# Side-chain chemistry at an antibody interface with a YybH family protein

The site on this bacterial YybH family protein posed a problem of mixed chemistry. Acidic and basic side chains lay among amides and small hydrophobic patches, spread across helices, loops and strands. An antibody Fv had to cover the nonpolar surface while finding partners for the polar groups it buried.

Target sequence: MPANEPEQLHRLFEQAFNAGDLEALMELYEPDAALIPQPGVTVEGSDGIREALRWFLDRRGQISLDTTLSLRVGDLAYLSNRWTLTGGTMPDGSPAALGATTAEVARRQDDGSWLYVIDNAWGDQATA

Starting Fv: VH: QVQLQESGPGLVAPSQSLSITCTVSGFSLSDYIVNWVRQPPGKGLEWLGMINYAGNTDYNSALKSRLSISKDNSKSQVFLKMNSLHTDDTARYYCARGRVASLDYWGQGTTLTVSS VL: DIVLTQSPASLSASVGETVTITCRASGNIKYSLAWYQQKQGKSPQLLVYSADNLLDGVPSRFSGSGSGTQYSLKINSLQPEDFGSYYCQHNYNRKFTFGGGTKLEIK

The predicted pose of the binder on its target:
């Protein structure tokens, strides 16, 4: 179920996440994509991305993504959204309340669909 | 290539328990969510519950006390159990694969009749 | 819980006509809406995901639209194979909810 426009990646991510659907989330990434799941940490490739996404899904919360920027130049798009994760639990049992503004790069595939290449989930946070 | 097939007892008496098996092929239960849906004769679709890749379950709130979903990844099987059957549990029971908050592949369904 | 109300419950139309089926949610579901077709005696089949994305292999005469609480499935130039029942569905907090269905019959 592909994204036909770059900003549809946000819609499909939200829907797959809230369904608890890890395989659908993985399909939104290029195999060699990079994800920053927390400030200062980069994971690369499908195995790293899968483990990071699994951690977020294990919170069993509800995510909301609201697109704040979608800028397309040819086969590349720079995207940003404001996300919040609520209603779940942190590993210590406390209520989950997470959120940030992202900085993302997507690429148009040969079939016209769009996939994440870089997903910085903490794009409004200082990094080293 | 993706297939789901339900098998169940067909006819069961009231107050007894139901067990239906969904056998899947063309995908791994360790990667996908499987949902159960039923349809009483001449009526609409009613979601019953799901089991995810990790074995966690969610159920229709109205039926939760009577339902149990489990799976065996090595056998590619998902199981639906329903206790304390009533005649209005008579329906066609489907298993379906979840994808992006939708159900992209469905089994043919198996009919359960609850009758004395 | 967010409930879905489909309208109409039944509809008669002729081959070649254009019809629209609606699905109203009791709260904002942010495009998280799917449409299914069920022909008599068959399993449901997914047509549209994420409100307006047509599944590969579904004829282009089908289209989904809507946002927030109001969604529609439009079928242009009905064909004989389009008659049957249609259901909308959303997912909220990992729980699926179906609309009551719309039966589309040949006039």
């Amino acid at each position: 179920m592909p994204a036909n426009e770059p900003e549809q990646l946000h819609r499909l991510f939200e829907q797959a996440f809230n369904a608890g659907d890890l395989e659908a989330l993985m399909e939104l990434y290029e195999p060699d994509a990079a994800l920053i799941p927390q400030p200062g940490v980069t994971v690369e490739g499908s195995d790293g991305i899968r483990e990071a996404l699994r951690w977020f899904l294990d919170r069993r919360g509800q995510i909301s993504l609201d697109t704040t920027l979608s800028l397309r130049v040819g086969d590349l798009a720079y995207l940003s959204n404001r996300w919040t994760l609520t209603g779940g639990t942190m590993p210590d049992g406390s209520p989950a309340a997470l959120g940030a503004t992202t900085a993302e790069v997507a690429r148009r595939q040969d079939d016209g669909s769009w996939l994440y290449v870089i997903d910085n989930a903490w794009g409004d946070q200082a990094t080293a | 290539q993706v297939q789901l097939q339900e098998s169940g007892p067909g006819l069961v008496a009231p107050s007894q328990s139901l067990s239906i098996t969904c056998t899947v092929s063309g995908f791994s239960l360790s990667d996908y969510i499987v949902n159960w849906v039923r349809q009483p004769p001449g009526k609409g679709l009613e979601w019953l519950g799901m089991i995810n890749y990790a074995g966690n379950t969610d159920y229709n709130s109205a039926l939760k006390s009577r339902l149990s979903i489990s799976k065996d990844n090595s056998k590619s099987q998902v199981f639906l159990k329903m206790n304390s059957l009533h005649t209005d549990d008579t329906a066609r029971y489907y298993c379906a694969r979840g994808r992006v908050a939708s159900l992209d592949y469905w089994g043919q369904g198996t009919t359960l009749t609850v009758s004395s | 819980d967010i409930v879905l109300t489909q309208s109409p419950a039944s509809l008669s139309a002729s081959v070649g006509e254009t019809v629209t089926i609606t699905c109203r949610a009791s709260g904002n579901i942010k495009y998280s809406l799917a449409w299914y077709q069920q022909k008599q005696g068959k399993s449901p089949q997914l047509l549209v995901y994420s409100a307006d994305n047509l599944l590969d292999g579904v004829p282009s005469r089908f289209s989904g639209s809507g946002s927030g609480t109001q969604y529609s499935l439009k079928i242009n130039s009905l064909q004989p194979e389009d008659f049957g029942s249609y259901y909308c569905q959303h997912n909220y907090n990992r729980k699926f909810t179906f609309g009551g269905g719309t039966k589309l019959e040949i006039k």

Every structure and outcome described here was computed, and no affinity was measured. Residues are numbered sequentially along each chain, not by an antibody convention. Each design was made from, and compared with, the best design so far, initially the starting Fv.

## The target's N terminus and neighbouring helix

Light-chain Y49D was judged neutral for predicted binding. The framework tyrosine had packed against target M1 and L12 and hydrogen-bonded to the backbone of P2, whereas aspartate made no lasting contact. Other contacts shifted: light-chain N53 reached target M1, for example, while heavy-chain R99 left it. Such rearrangements may have offset the missing ring, but the edit was not retained.

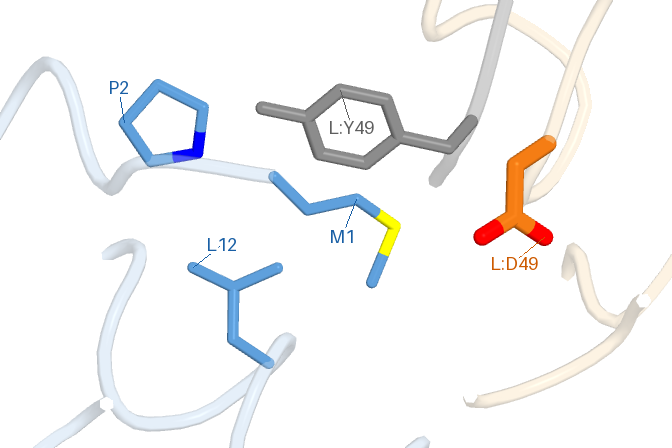
Light-chain Y49D is shown with target M1, P2 and L12, with the old side chain gray, the new one orange and target residues blue, as in all close-ups. These views use one predicted model apiece and draw its polar contacts as dashes; the discussion ignores those that don't recur across predictions.

With light-chain S50Y, the modelled complex seemed far more loosely bound. This CDR-L2 serine had hydrogen-bonded to target R11 and Q15, and the variant could not be placed reliably on the target. A bulky ring probably could not fit where a small hydroxyl group had sat against the helix.

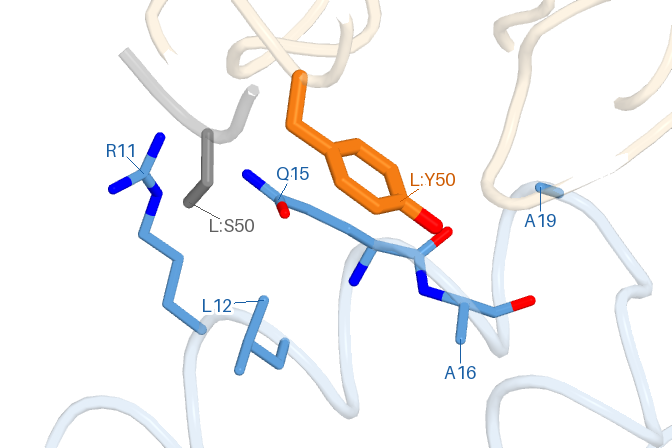
Light-chain S50Y is shown with target R11, L12, Q15, A16 and A19.

Light-chain Y49L was predicted to reduce affinity sharply, and it too yielded no dependable binding geometry. Leucine lacks the hydroxyl with which tyrosine could bond to the target's P2 backbone. Yet aspartate had given up that bond without penalty, so the contacts did not explain the difference. The starting Fv remained the best design so far.

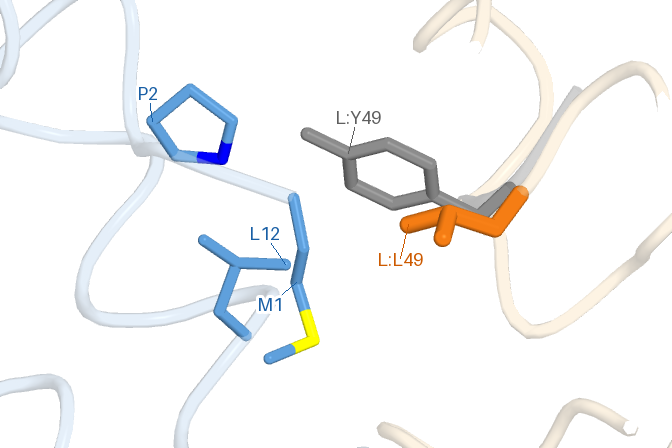
Light-chain Y49L is shown with target M1, P2 and L12.

## The CDR3 loops and the end of the helix

Calculations on heavy-chain G98S suggested poorer binding. In this CDR-H3 position, glycine and serine alike only grazed target D21, so no change in contact accounted for the decline. Glycine permits backbone conformations that other residues disfavor, which may have mattered within the loop.

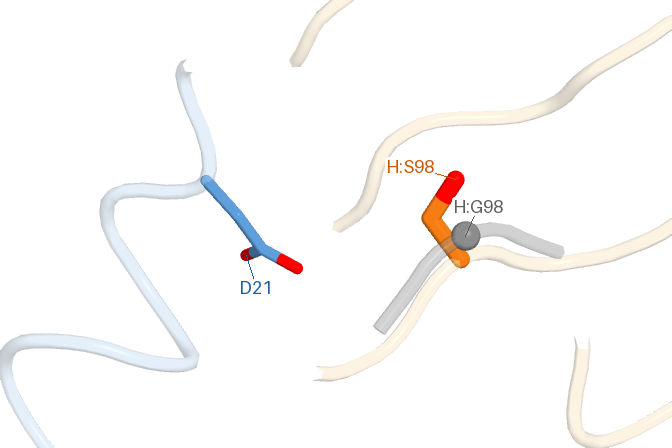
Heavy-chain G98S is shown with target D21.

Light-chain N91F counted as a winner for predicted binding. The CDR-L3 asparagine had rested against target A19, while phenylalanine covered both A19 and N18. Heavy-chain D31 also came to pack against target E23. The ring plausibly buried more of the helix end, where the amide had made no hydrogen bond to the target. This became the best design so far.

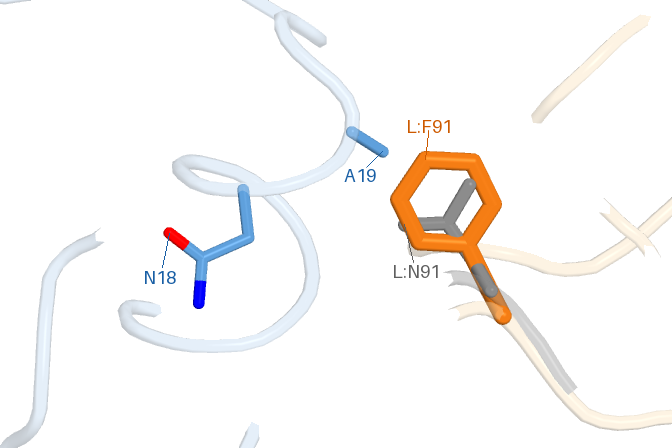
Light-chain N91F is shown with target N18 and A19.

With heavy-chain G98F, the complex was predicted to be much less tightly bound. Glycine had lain at the fringe of target D21, and its replacement left no credible model of the bound state. A rigid ring may have crowded the site or distorted CDR-H3, although neither could be confirmed.

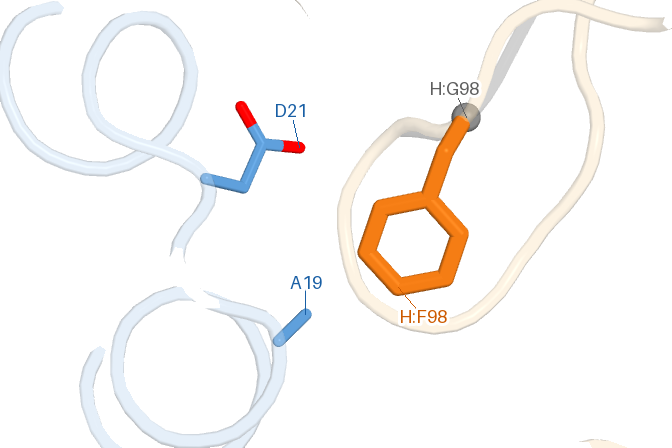
Heavy-chain G98F is shown with target A19 and D21.

## The polar surface from Q15 to R60

Heavy-chain N52D was an affinity-reducing edit in the predictions. The CDR-H2 asparagine had scarcely met target R60, whereas aspartate formed a salt bridge with it. However, heavy-chain D58 already paired with that arginine. A second carboxylate may have cost more in desolvation and repulsion from D58 than the new pairing returned.

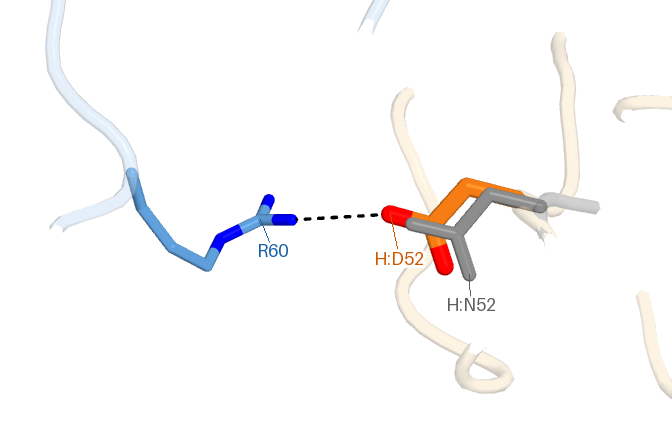
Heavy-chain N52D is shown with target R60.

Modelling of light-chain S32D pointed to far poorer binding. The CDR-L1 serine had packed against target Q15, and no trustworthy arrangement emerged with aspartate. One possible cause was the burial of a negative charge against a neutral amide, close in sequence to the target's acidic E14.

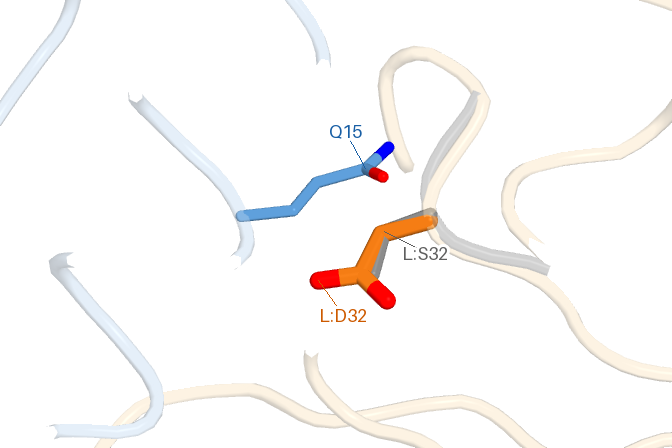
Light-chain S32D is shown with target Q15.

Heavy-chain G98R proved a heavy loser for predicted binding. Although glycine's marginal contact was with the acidic target D21, arginine produced no convincing complex. Opposite charge was evidently insufficient, perhaps because the loop could not orient the guanidinium group to use it.

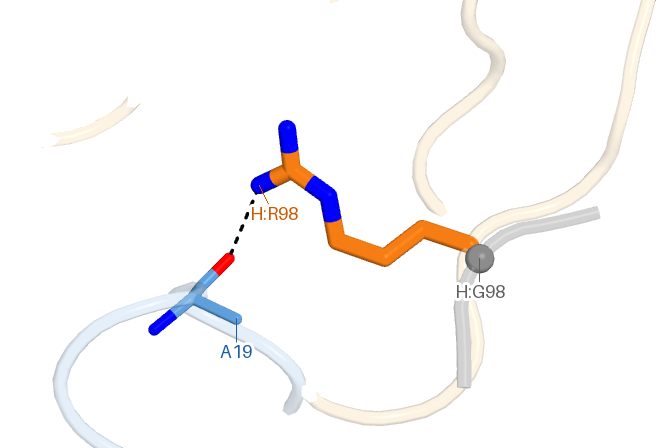
Heavy-chain G98R is shown with target A19.

With heavy-chain V100A, the computed complex seemed more tightly bound. Valine had packed against target M1 and L12; alanine lay against A16 instead and preserved the backbone hydrogen bond to D21. Light-chain S50 also gained hydrogen bonding to target R11. The smaller side chain may have let CDR-H3 settle more comfortably against the helix. The edit joined light-chain N91F in the best design so far.

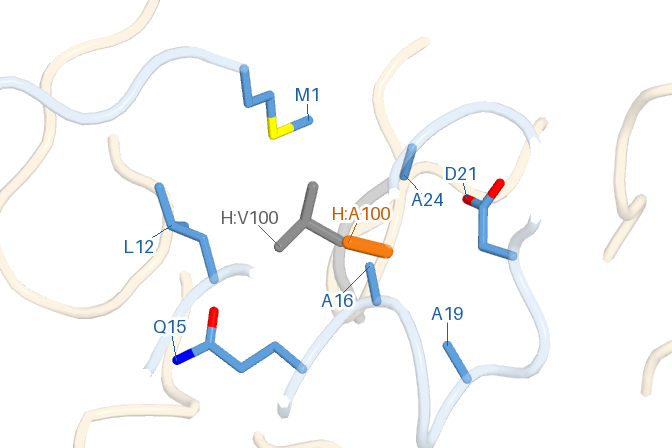
Heavy-chain V100A is shown with target M1, L12, Q15, A16, A19, D21 and A24.

## The CDR1 loops and their surroundings

Heavy-chain D31R was predicted to enhance affinity. The CDR-H1 aspartate had pressed against target E23, bringing negative charges together. Arginine kept the packing without that repulsion, though it formed no salt bridge and approached the similarly charged target R50. Heavy-chain Y53 also lost contact with target L22. Relief of the acidic clash apparently outweighed these costs, and the edit was carried into the best design so far.

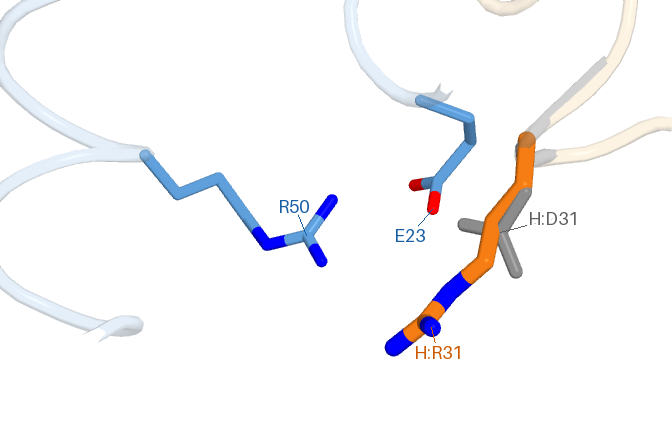
Heavy-chain D31R is shown with target E23 and R50.

The computed result for light-chain S32V suggested much weaker binding. Serine had packed against target Q15, but the valine variant's position on the target was uncertain. Branching close to the backbone, or the loss of a hydroxyl in polar surroundings, could have been responsible.

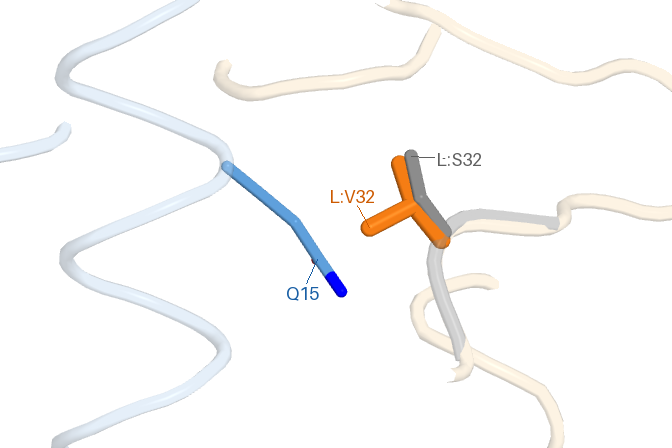
Light-chain S32V, laid onto the earlier design's pose, is shown with target Q15.

Heavy-chain G98Q was rated neutral for predicted binding and was not kept. Glutamine brushed target A19 as well as D21, while packing was lost between heavy-chain I33 and target D21, heavy-chain N56 and target R60, and light-chain S32 and target Q15. Its tolerance ruled out a simple size limit, since the smaller serine had fared worse. The contacts offered no explanation, and this design, unlike the earlier variants at the position, also contained heavy-chain V100A and D31R.

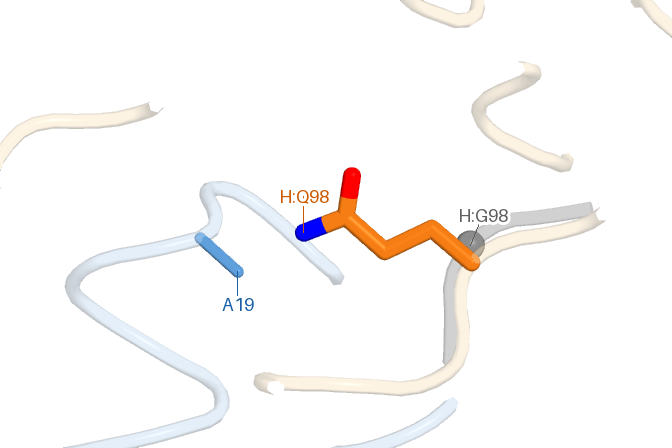
Heavy-chain G98Q is shown with target A19.

With light-chain S32Y, the modelled complex seemed about as tightly bound as before. Tyrosine retained serine's packing on target Q15 and added hydrogen bonds to E14 and N18. Heavy-chain Y53 gained contact with target R54, but light-chain K30 lost its hydrogen bond to target S64. Bulk alone therefore could not explain the aspartate and valine results; the position may prefer an uncharged side chain with a hydroxyl. Serine was retained.

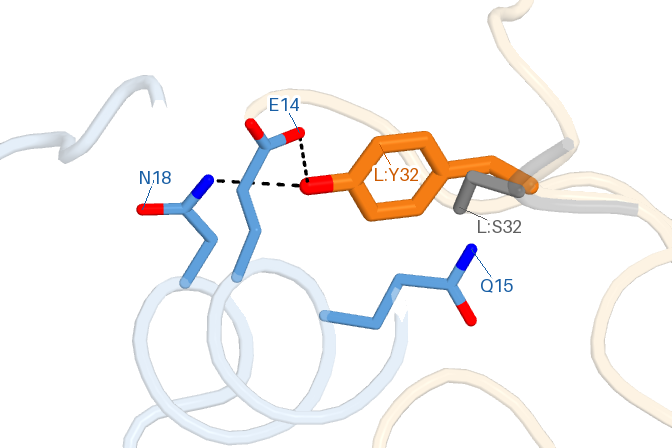
Light-chain S32Y is shown with target E14, Q15 and N18.

Light-chain N93T was affinity-neutral in the calculations and was set aside. Both residues made only glancing contact with target Q62, although the neighbouring light-chain R94 stopped packing against target R60. This CDR-L3 position probably contributed little directly.

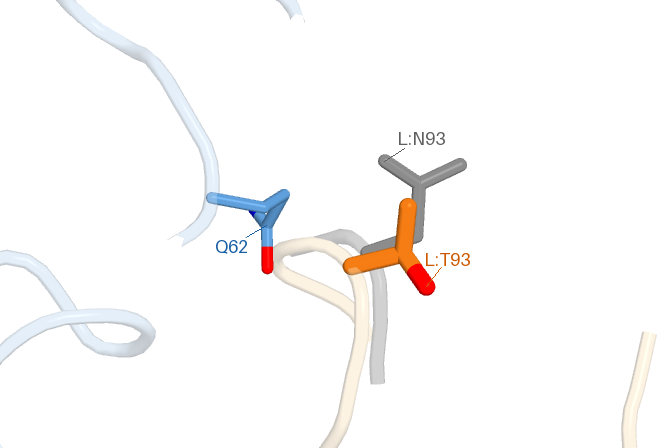
Light-chain N93T is shown with target Q62.

## The interface as a whole

The best design overall combined light-chain N91F with heavy-chain V100A+D31R. Its interface was modelled with confidence, and its predicted binding was far better than that of the starting Fv.

Final Fv: VH: QVQLQESGPGLVAPSQSLSITCTVSGFSLSRYIVNWVRQPPGKGLEWLGMINYAGNTDYNSALKSRLSISKDNSKSQVFLKMNSLHTDDTARYYCARGRAASLDYWGQGTTLTVSS VL: DIVLTQSPASLSASVGETVTITCRASGNIKYSLAWYQQKQGKSPQLLVYSADNLLDGVPSRFSGSGSGTQYSLKINSLQPEDFGSYYCQHFYNRKFTFGGGTKLEIK

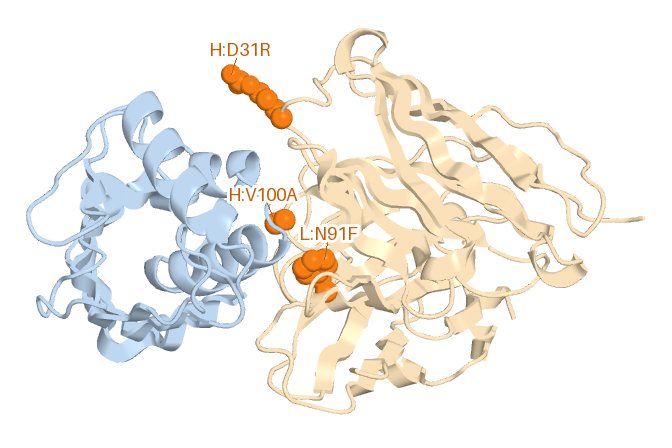
The whole final complex is shown with the target pale blue, the binder pale orange and the side chains that differ from the start as orange spheres.

The predictions favored an aromatic ring at light-chain 91 over target N18 and A19, a small side chain at heavy-chain 100 against target A16, and arginine rather than aspartate at heavy-chain 31 beside target E23. Around these lay salt bridges that were never edited directly: light-chain K30 with target E14 and D66, light-chain D52 with target R11, heavy-chain R99 with target E27, and heavy-chain D58 with target R60.

Along the target's R11 and Q15 face, the models supported serine at light-chain 50, serine or tyrosine at light-chain 32, and tyrosine at light-chain 49, where aspartate was also tolerated. At heavy-chain 98 nothing tested improved on glycine, and only glutamine matched it. The predictions argued against tyrosine at light-chain 50, leucine at light-chain 49, aspartate or valine at light-chain 32, and an additional acid at heavy-chain 52. Overall, they favored close fit to the helix and relief of acidic repulsion over the mere addition of polar contacts.